Engineer: This site on a gammaproteobacterial SAM-dependent methyltransferase mixes exposed arginines with hydrophobic side chains and open backbone, across a helix, strands and loops. How does an antibody Fv satisfy all of these?

The target: MPNLGALDVYELSSRGPLVAHLVRHARSLVLSEYFDGVAAGSRHRGVHCEDVQALSFADASFDLITHTEVLEHVPDDARAFAELYRVLRPGGLMLFTVPYWPGWPQTLERARLTSDGGIEHLQPPAYHDDLLRGQGRVLAWRDYGADLPDRLTAAGFNAEVLLPSPHIPWQLGRCVLLAKRPKAPA

The starting Fv: VH: EVQLVESGGGLVQPGGSLRLSCAASGFTFSDYDMNWVRQAPGKGLEWVSYIDAGGRYIYYADSVKGRFTISRDNAKNSLYLQMNSLRAEDTAVYYCARLFNIFYIPDRGDRNSYWGQGTLVTVSS VL: DIVMTQSPLSLPVTPGEPASISCRSSQSVLHGDTLNLLDWYLQKPGQSPQLLIYLASDRLSGVPDRFSGSGSGTDFTLKISRVEAEDVGVYYCMQYYDLPTFGQGTRLEIK

Backbone model:
């Protein structure tokens, strides 16, 4: 377990048992949600609003970033990886979950944006319930396969998959992706 | 240390106007949402208005909508409440407050809410 | 608006005895199934309100451990295990699940 009392933390939601733990223990904490029609970097009814494809934070702002079931719903996840890397400090850590199929060698892309801003469905559309954000059903843009750590490495992270463990209470019985931004050279 | 100091209270006739100010110091004012809360003499606390850190999102209690306007000037570390069409029931001590909020916790040791000393508004003929 | 109802509204207590204050909300203030967005304030005579308890049960640093908060969803309780003279004042619960609202206040007095 990281020493949360020494960490500046960003969590991409405001709900769930991990958030409750972070609220009580983090040195500093930013929670955010996405709302249609609300500018990124603003607060809506006290809730900090962000779009992970274009975060409002400065470079190297956080020691730890956490999120649950976010990246599969982001149209441009490579842009999201770049933004998450940018706001994470050198030596910092990102811990997250997505639906993840380690038996599939490659991620299946389900949808993409067209040049005119529409959505092209490459597979039959799939929607997931967005219980964390309360936004109803949300389009899944991809199903992540075993290449997910390689995609994180392409964004600059050192990445690994943590198997489910009862000793990691925020893991909630899931595989967790652990993506570390390398420390700056001495 | 966090300080909030209200000013601008006084005696005003019904239908009149008054502008309250709150000077903030000891924290980065532009990072925080702010509130006005009032307390009629001998009565309980009543939330009046809220403005977000950037000044974009503003909410009012139903009892003051259309008559009161909250604003802020982040360059001057100041919060304002313009009160128009005042009524006898608006008579109260008005507090400027930075209320605790789980969505932004800037320091583990600072989960406190901060209130000014209040400024008295009396609406009477 | 979420209505907050406190009881009792007046609470005379003999020094050294316990006190208990109830706060009930008209709808749940439990955020994300884990965080009760409910705070307890004390307003001592002639002073501005001061936060005592946040998130229903967490004591603010410097608040004596004789104060405890409990409850979830719609029903909340503030307890003082042994009332002292310095505890005199009006206690308010406040929710911020939606736009903030306060209970009516409970005036605690020494008998």
């Amino acid at each position: 377990m990281p020493n949360l009392g020494a960490l500046d933390v960003y969590e991409l939601s405001s709900r769930g048992p991990l958030v409750a733990h972070l609220v009580r223990h983090a040195r500093s904490l930013v929670l955010s949600e996405y709302f249609d029609g609300v500018a990124a970097g603003s607060r809506h009814r006290g809730v900090h609003c962000e779009d992970v494809q274009a975060l409002s934070f400065a470079d190297a702002s956080f020691d730890l970033i956490t999120h649950t079931e976010v990246l599969e719903h982001v149209p441009d996840d490579a842009r999201a990886f770049a933004e998450l890397y940018r706001v994470l400090r050198p030596g910092g850590l990102m811990l997250f979950t997505v639906p993840y199929w380690p038996g599939w060698p490659q991620t299946l892309e389900r949808a993409r944006l067209t040049s005119d801003g529409g959505i092209e469905h490459l597979q039959p559309p799939a929607y997931h319930d967005d219980l964390l954000r309360g936004q109803g059903r949300v389009l899944a843009w991809r199903d992540y396969g075993a290449d997910l750590p390689d995609r994180l490495t392409a964004a600059g992270f050192n990445a690994e998959v943590l198997l489910p463990s009862p000793h990691i209470p925020w893991q909630l019985g899931r595989c967790v992706l652990l993506a570390k931004r390398p420390k700056a050279p001495a | 240390e966090v300080q909030l100091v209200e000013s601008g209270g006084g005696l005003v006739q019904p239908g009149g106007s008054l502008r309250l100010s709150c000077a903030a110091s000891g924290f980065t004012f532009s990072d925080y949402d702010m509130n006005w809360v009032r307390q009629a003499p001998g009565k309980g606390l009543e939330w009046v208005s809220y403005i977000d850190a950037g000044g974009r999102y503003i909410y009012y209690a139903d009892s003051v909508k259309g008559r009161f306007t909250i604003s802020r000037d982040n360059a001057k570390n100041s919060l304002y409440l313009q009160m128009n069409s005042l009524r006898a029931e608006d008579t109260a001590v008005y507090y400027c407050a930075r209320l605790f909020n789980i969505f932004y916790i800037p320091d583990r040791g600072d989960r406190n809410s901060y209130w000014g000393q209040g400024t008295l508004v009396t609406v009477s003929s | 608006d979420i209505v907050m109802t406190q009881s009792p509204l007046s609470l005379p207590v003999t020094p050294g005895e316990p006190a208990s204050i109830s706060c009930r909300s008209s709808q749940s203030v439990l955020h994300g199934d884990t965080l009760n967005l409910l705070d307890w304030y004390l307003q001592k005579p002639g002073q501005s309100p001061q936060l005592l308890i946040y998130l229903a049960s967490d004591r603010l640093s410097g608040v004596p451990d004789r104060f405890s908060g409990s409850g979830s969803g719609t029903d909340f309780t503030l307890k003082i295990s042994r009332v002292e003279a310095e505890d005199v004042g009006v206690y308010y619960c406040m929710q911020y699940y939606d736009l903030p609202t306060f209970g009516q206040g409970t005036r605690l007095e020494i008998k």

Analyst: Its heavy-chain CDR3 pairs backbone with the target's Leu29 and Leu31, acidic side chains meet Arg24, Arg43 and Arg45, and light-chain CDR1 lies along Ser14 to Ala20. H: and L: mark heavy- and light-chain residues, numbered sequentially along each chain; unprefixed residues are the target's. All structures and binding effects here are computed predictions, not experimental findings.

Engineer: With that as the parent sequence, is binding gained or reduced with H:Arg108Phe + H:Arg111Leu?

Analyst: Sharply reduced, the predictions say. In CDR3, H:Arg108 only grazes Arg27, while H:Arg111 hydrogen-bonds to the backbone of Val23 and Ala26. Leucine's side chain cannot do that, but the variant has no reliable placement, and neither swap can be blamed separately.

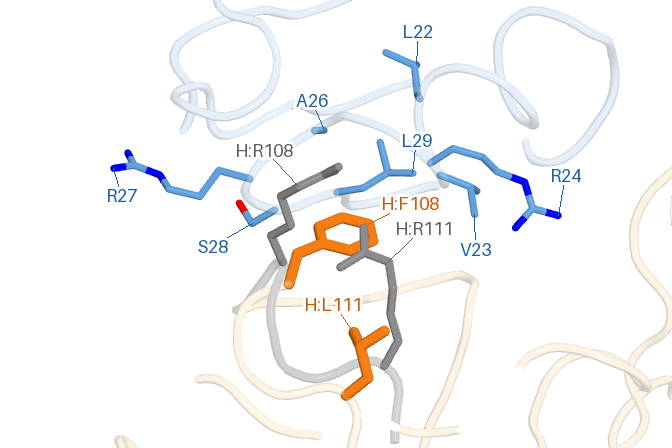
H:Arg108Phe + H:Arg111Leu near Val23, Ala26 and Arg27, with old side chains gray, new ones orange and target residues blue. Here and below, any dashes link polar atoms that lie close in one sampled model; some don't hold up in repeat predictions, and the text doesn't count them.

Engineer: How would you describe the impact of H:Arg108Tyr alone?

Analyst: Negative, most likely. The variant's position on the target becomes uncertain. The arginine's slight contact with Arg27 hardly explains this; its charge or flexibility may matter.

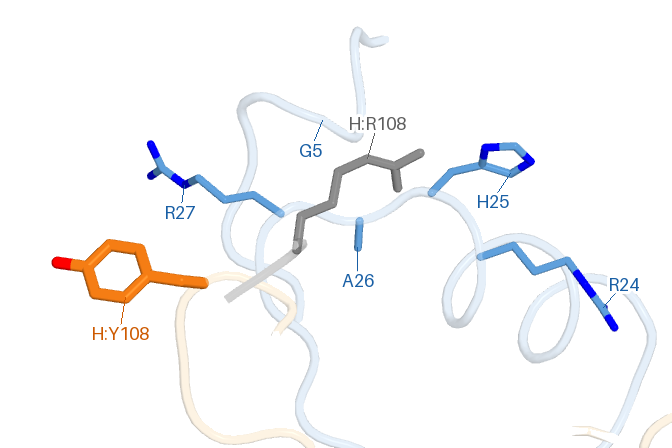
H:Arg108Tyr laid onto the parent's pose, near Arg24, His25 and Arg27.

Engineer: What does L:Thr34Ile do to the strength of the complex?

Analyst: It is predicted to weaken it. This CDR1 threonine rests against Gly16 and Pro17 and hydrogen-bonds to the Gly16 backbone. No dependable pose emerges for isoleucine, which may be too bulky and nonpolar for this spot.

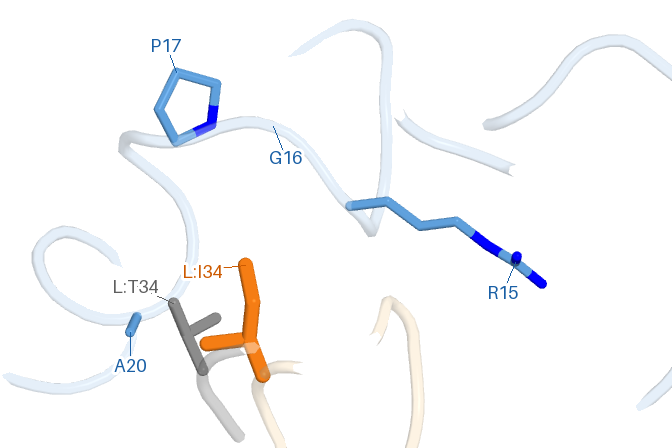
L:Thr34Ile beside Gly16, Pro17 and Ala20.

Engineer: Would H:Asp31Ser + L:Gly32Tyr hurt how this binder sticks?

Analyst: Yes, it's predicted to hurt. Both CDR1 residues bond through their backbones, H:Asp31 to Arg43 and L:Gly32 to Gly16. The new contacts are unclear. Losing a negative charge near arginine could cost something, as could replacing glycine with a large ring.

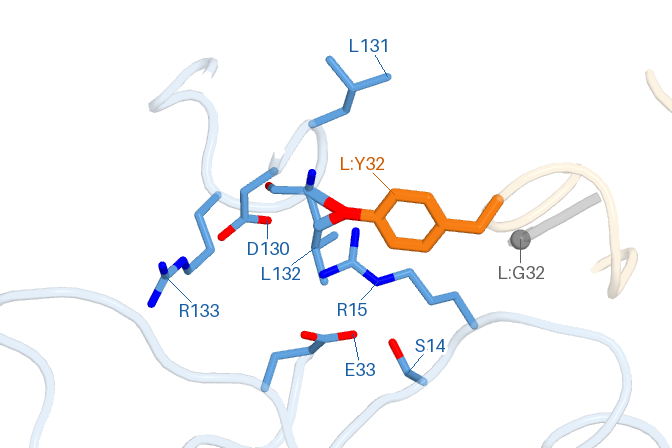
L:Gly32Tyr near Ser14, Arg15 and Leu132.

Engineer: Is binding gained or reduced with L:Gly32Thr?

Analyst: Greatly reduced in the prediction, with no trustworthy pose. Glycine allows close approaches and backbone angles that other residues resist, so I infer that the backbone bond to Gly16 depends on that freedom.

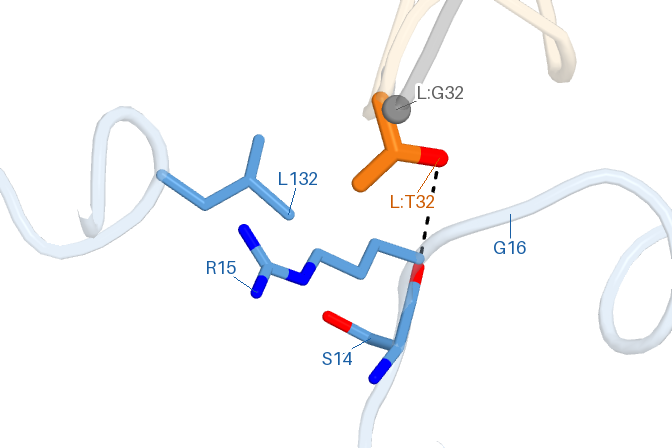
L:Gly32Thr near Ser14, Arg15 and Gly16.

Engineer: What is the impact of H:Ile105Leu + H:Arg108Leu?

Analyst: Strongly negative, most likely. H:Ile105 nestles against Val23 and Leu29 and pairs backbone with Leu29. Leucine is less inclined to strand geometry, but H:Arg108 is also gone, and the modelled complex is too uncertain to separate the effects.

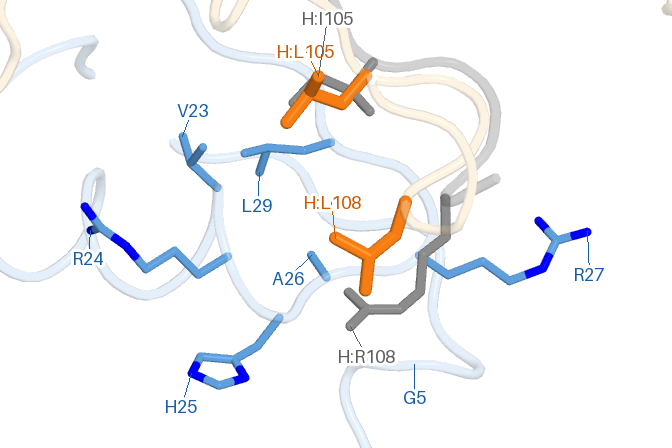
H:Ile105Leu + H:Arg108Leu near Val23, Arg27 and Leu29.

Engineer: What does H:Tyr57Phe + L:Asp98Ile do to the complex?

Analyst: It should weaken it, by prediction. H:Tyr57, in CDR2, lies against Val38, Ser42 and Arg43, and L:Asp98, in CDR3, forms a salt bridge with Arg45. The swaps remove a hydroxyl and a charge. Either might matter, and there is no settled pose to consult.

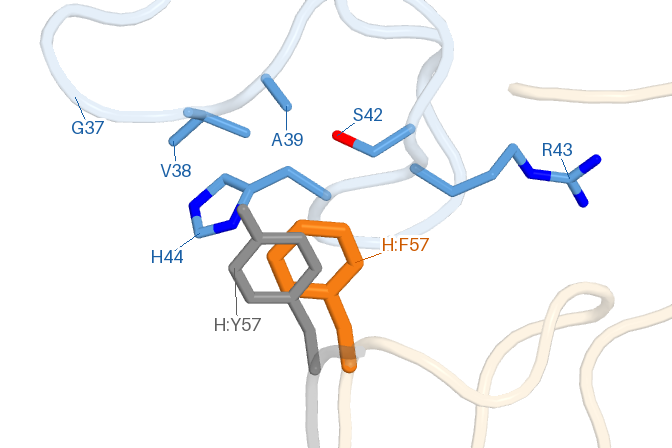
H:Tyr57Phe beside Val38, Ser42 and Arg43.

Engineer: Would H:Arg108Trp hurt binding?

Analyst: Yes, it's predicted to hurt badly, leaving the placement unresolved. Tyrosine and tryptophan each lose on their own here, which suggests that this position near Arg27 suits a flexible, charged chain better than a ring.

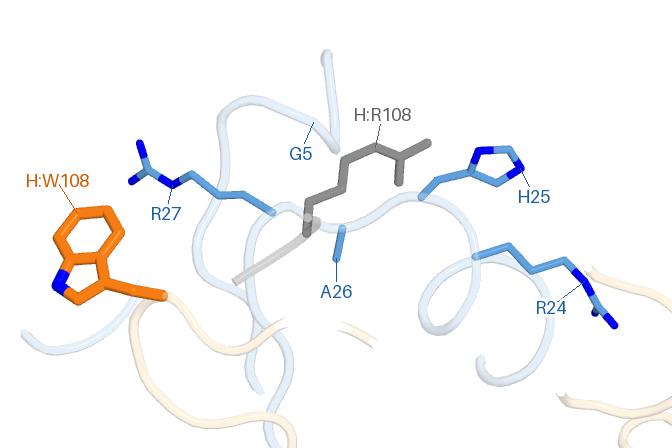
H:Arg108Trp laid onto the parent's pose, near Arg24, His25 and Arg27.

Engineer: Is binding gained or reduced with L:His31Ala?

Analyst: Predicted binding is much reduced. The histidine hydrogen-bonds to both the side chain and backbone of Ser14 and leans on Ser14 and Arg15. Alanine lacks that reach and polarity, and no convincing pose remains, so the histidine probably anchors CDR1.

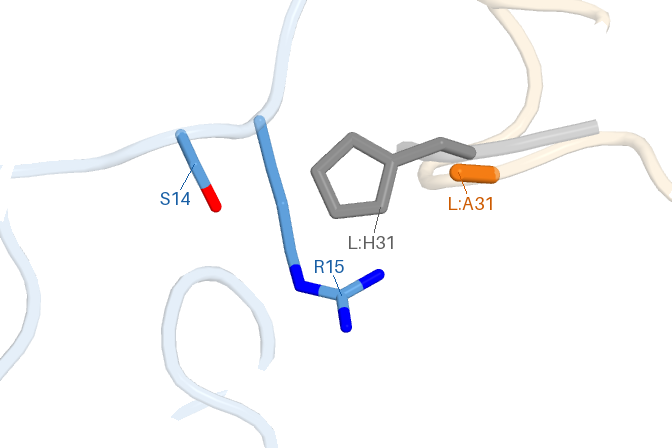
L:His31Ala laid onto the parent's pose, beside Ser14 and Arg15.

Engineer: How would you describe the impact of H:Tyr57Thr + H:Asp107Pro?

Analyst: Strongly positive, most likely, and this becomes the parent sequence. H:Thr57 gives up the tyrosine's contacts with Val38 and Ser42, but still touches Arg43 and now hydrogen-bonds to its backbone. H:Pro107 settles against Arg27 and Ser28, which aspartate only brushed, and may stiffen CDR3. Elsewhere, L:Leu35 reaches Val23 as H:Ile102 leaves it, and L:His31 loses Arg15. The swaps arrive together, so neither gets sole credit.

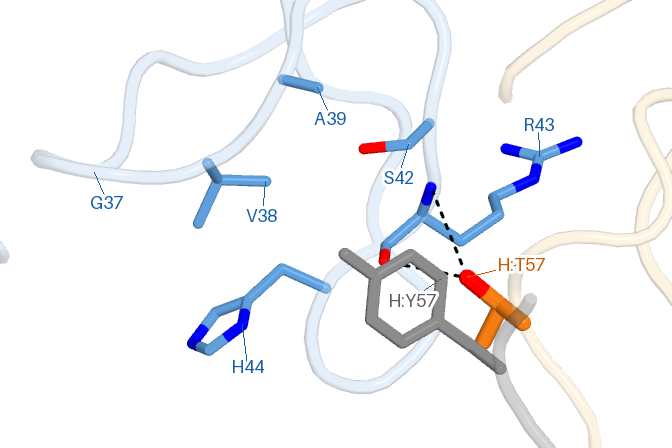
H:Tyr57Thr beside Val38, Ser42 and Arg43.

Engineer: What does H:Asn101Asp do to the strength of the complex?

Analyst: It strengthens it in the model, and joins the parent sequence. This CDR3 asparagine scarcely meets Arg43, whereas aspartate forms a salt bridge with it. The shapes are nearly identical, so charge is the likely reason. H:Phe103 also gains contact with Arg43, while H:Ile102 loses Leu31.

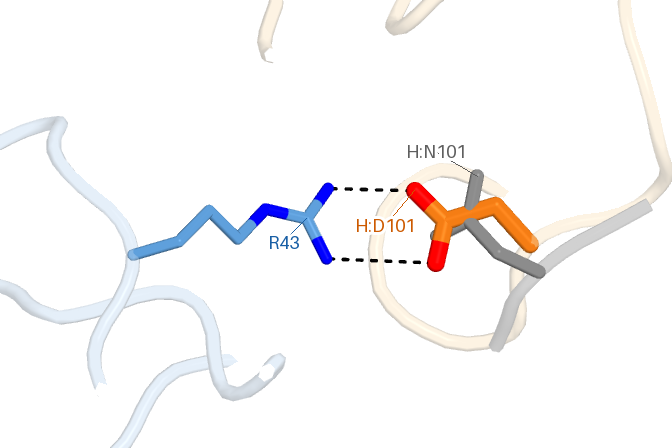
H:Asn101Asp beside Arg43.

Engineer: Would H:Pro107Asn hurt?

Analyst: Yes, a loss is predicted, so proline stays. Asparagine trades the fit against Arg27 and Ser28 for a hydrogen bond to Ser28. L:Thr34 picks up Pro17, but H:Phe103 loses Arg43, and H:Tyr104 loses its hydrogen bond and ring contact with His48. Proline may hold the loop in a shape that positions those aromatics.

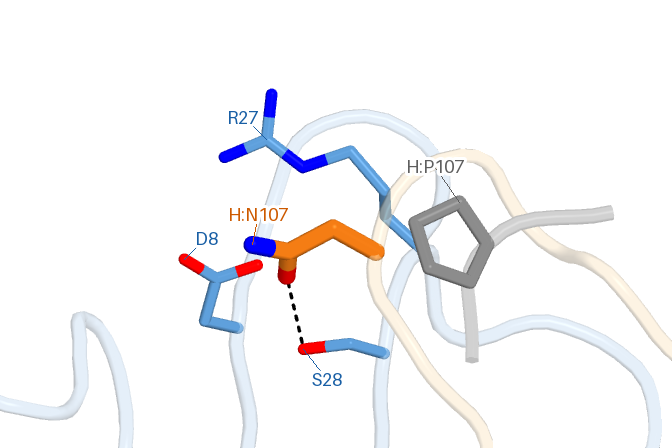
H:Pro107Asn near Arg27 and Ser28.

Engineer: Is binding gained or reduced with H:Phe100Tyr?

Analyst: Reduced, according to the model. Neither ring makes lasting contact with the target, yet H:Arg56 loses its hydrogen bond to the Gly41 backbone. The added hydroxyl may disturb the binder's loops indirectly, though the contacts don't show how.

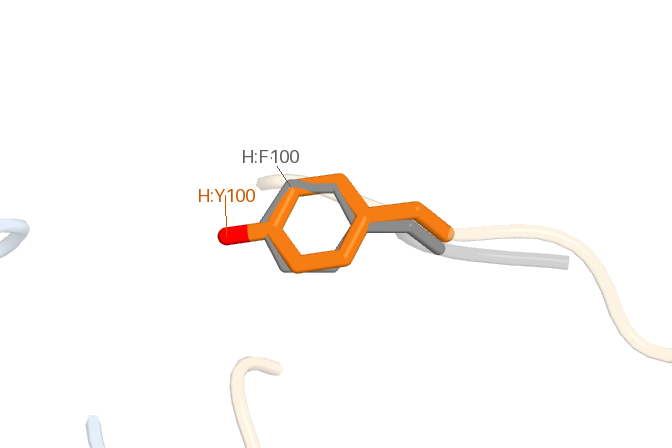
H:Phe100Tyr, with no target residue close enough to draw.

Engineer: What is the impact of H:Arg56Phe + H:Arg111Lys?

Analyst: Negative, most likely. H:Arg56, in CDR2, bonds to the Gly41 backbone and touches Ser42; phenylalanine holds neither. H:Lys111 bonds to the backbone of Val23 and Arg24 instead of Val23 and Ala26. H:Arg108 and H:Gly109 gain backbone bonds to Arg27, but H:Phe103 loses Arg43 and H:Tyr104 loses His48. Either swap could be responsible.

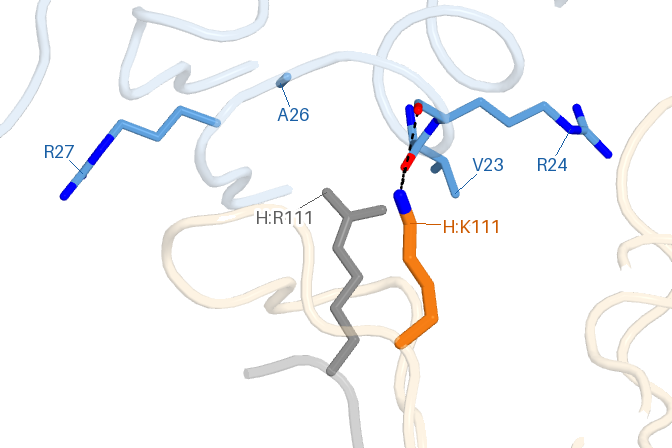
H:Arg111Lys near Val23, Arg24 and Ala26.

Engineer: What does L:Thr34Ser do to the complex?

Analyst: Nothing notable is predicted, so threonine stays. In the current parent sequence it sits against Gly16 and Ala20, while serine hydrogen-bonds to the Gly16 backbone instead. Given the earlier isoleucine result, a small hydroxyl-bearing side chain seems to suit this position.

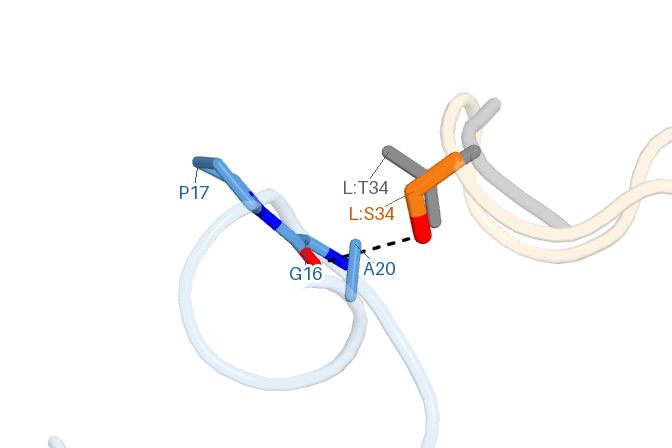
L:Thr34Ser beside Gly16, Pro17 and Ala20.

Engineer: Would H:Ala53Asn hurt how the binder sticks?

Analyst: No, likely no real effect, and it isn't kept. This CDR2 alanine has no persistent target contact, and asparagine only skims Gly41, apparently too lightly to matter.

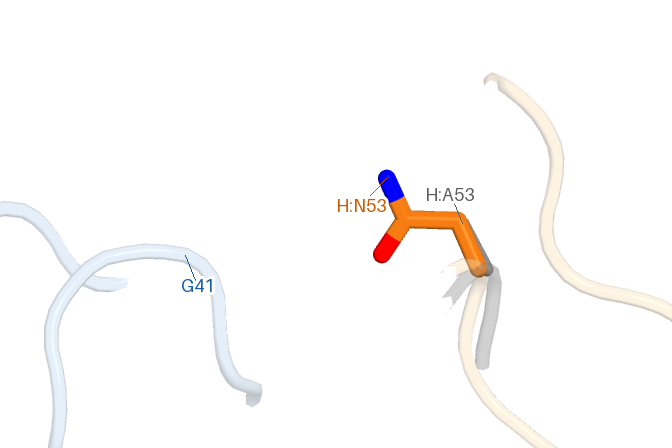
H:Ala53Asn near Gly41.

Engineer: Is binding gained or reduced with H:Gly54Leu?

Analyst: Neither; predicted binding is about the same, so glycine stays. Leucine just reaches Gly41, where glycine has no regular contact. H:Arg56 loses Gly41 and Ser42, and H:Arg111 loses its bond to Val23. The contacts don't explain why those losses cost so little.

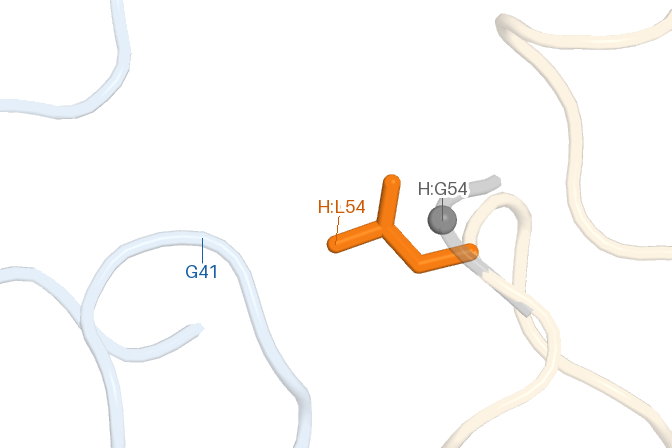
H:Gly54Leu near Gly41.

Engineer: Which design comes out best overall?

Analyst: The one carrying H:Tyr57Thr + H:Asn101Asp + H:Asp107Pro. It is predicted to bind far better than the start, with a confidently modelled interface.

Its sequence: VH: EVQLVESGGGLVQPGGSLRLSCAASGFTFSDYDMNWVRQAPGKGLEWVSYIDAGGRTIYYADSVKGRFTISRDNAKNSLYLQMNSLRAEDTAVYYCARLFDIFYIPPRGDRNSYWGQGTLVTVSS VL: DIVMTQSPLSLPVTPGEPASISCRSSQSVLHGDTLNLLDWYLQKPGQSPQLLIYLASDRLSGVPDRFSGSGSGTDFTLKISRVEAEDVGVYYCMQYYDLPTFGQGTRLEIK

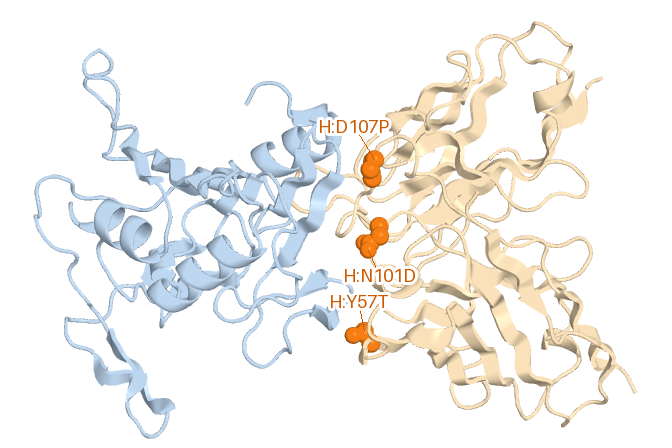
The final complex, with the target pale blue, the binder pale orange and side chains that differ from the start as orange spheres.

Engineer: What does this target want from a binder?

Analyst: The predictions favor carboxylates at its arginines: H:Asp33 and H:Asp101 at Arg43, and L:Asp58 at Arg24. They favor a CDR3 that pairs with the Leu29 to Leu31 strand, with aromatic H:Phe103 and H:Tyr104 reaching His48, hydrophobic H:Ile105 against Val23 and Leu29, and rigid H:Pro107 against Arg27 and Ser28.

Exposed target backbone is met by polar side chains: H:Thr57 at Arg43, H:Arg108 at Arg24, H:Arg111 at Val23 and Ala26, and L:His31 at Ser14. Light-chain CDR1 does best keeping L:Gly32, with threonine or serine at L:34.

The predictions argue against rings at H:108, side chains at L:32, alanine at L:31, isoleucine at L:34, asparagine at H:107 and tyrosine at H:100. Enlarging H:53 or H:54 brings no expected benefit, and no variant that replaces a polar contact with a hydrophobic side chain is predicted to bind better.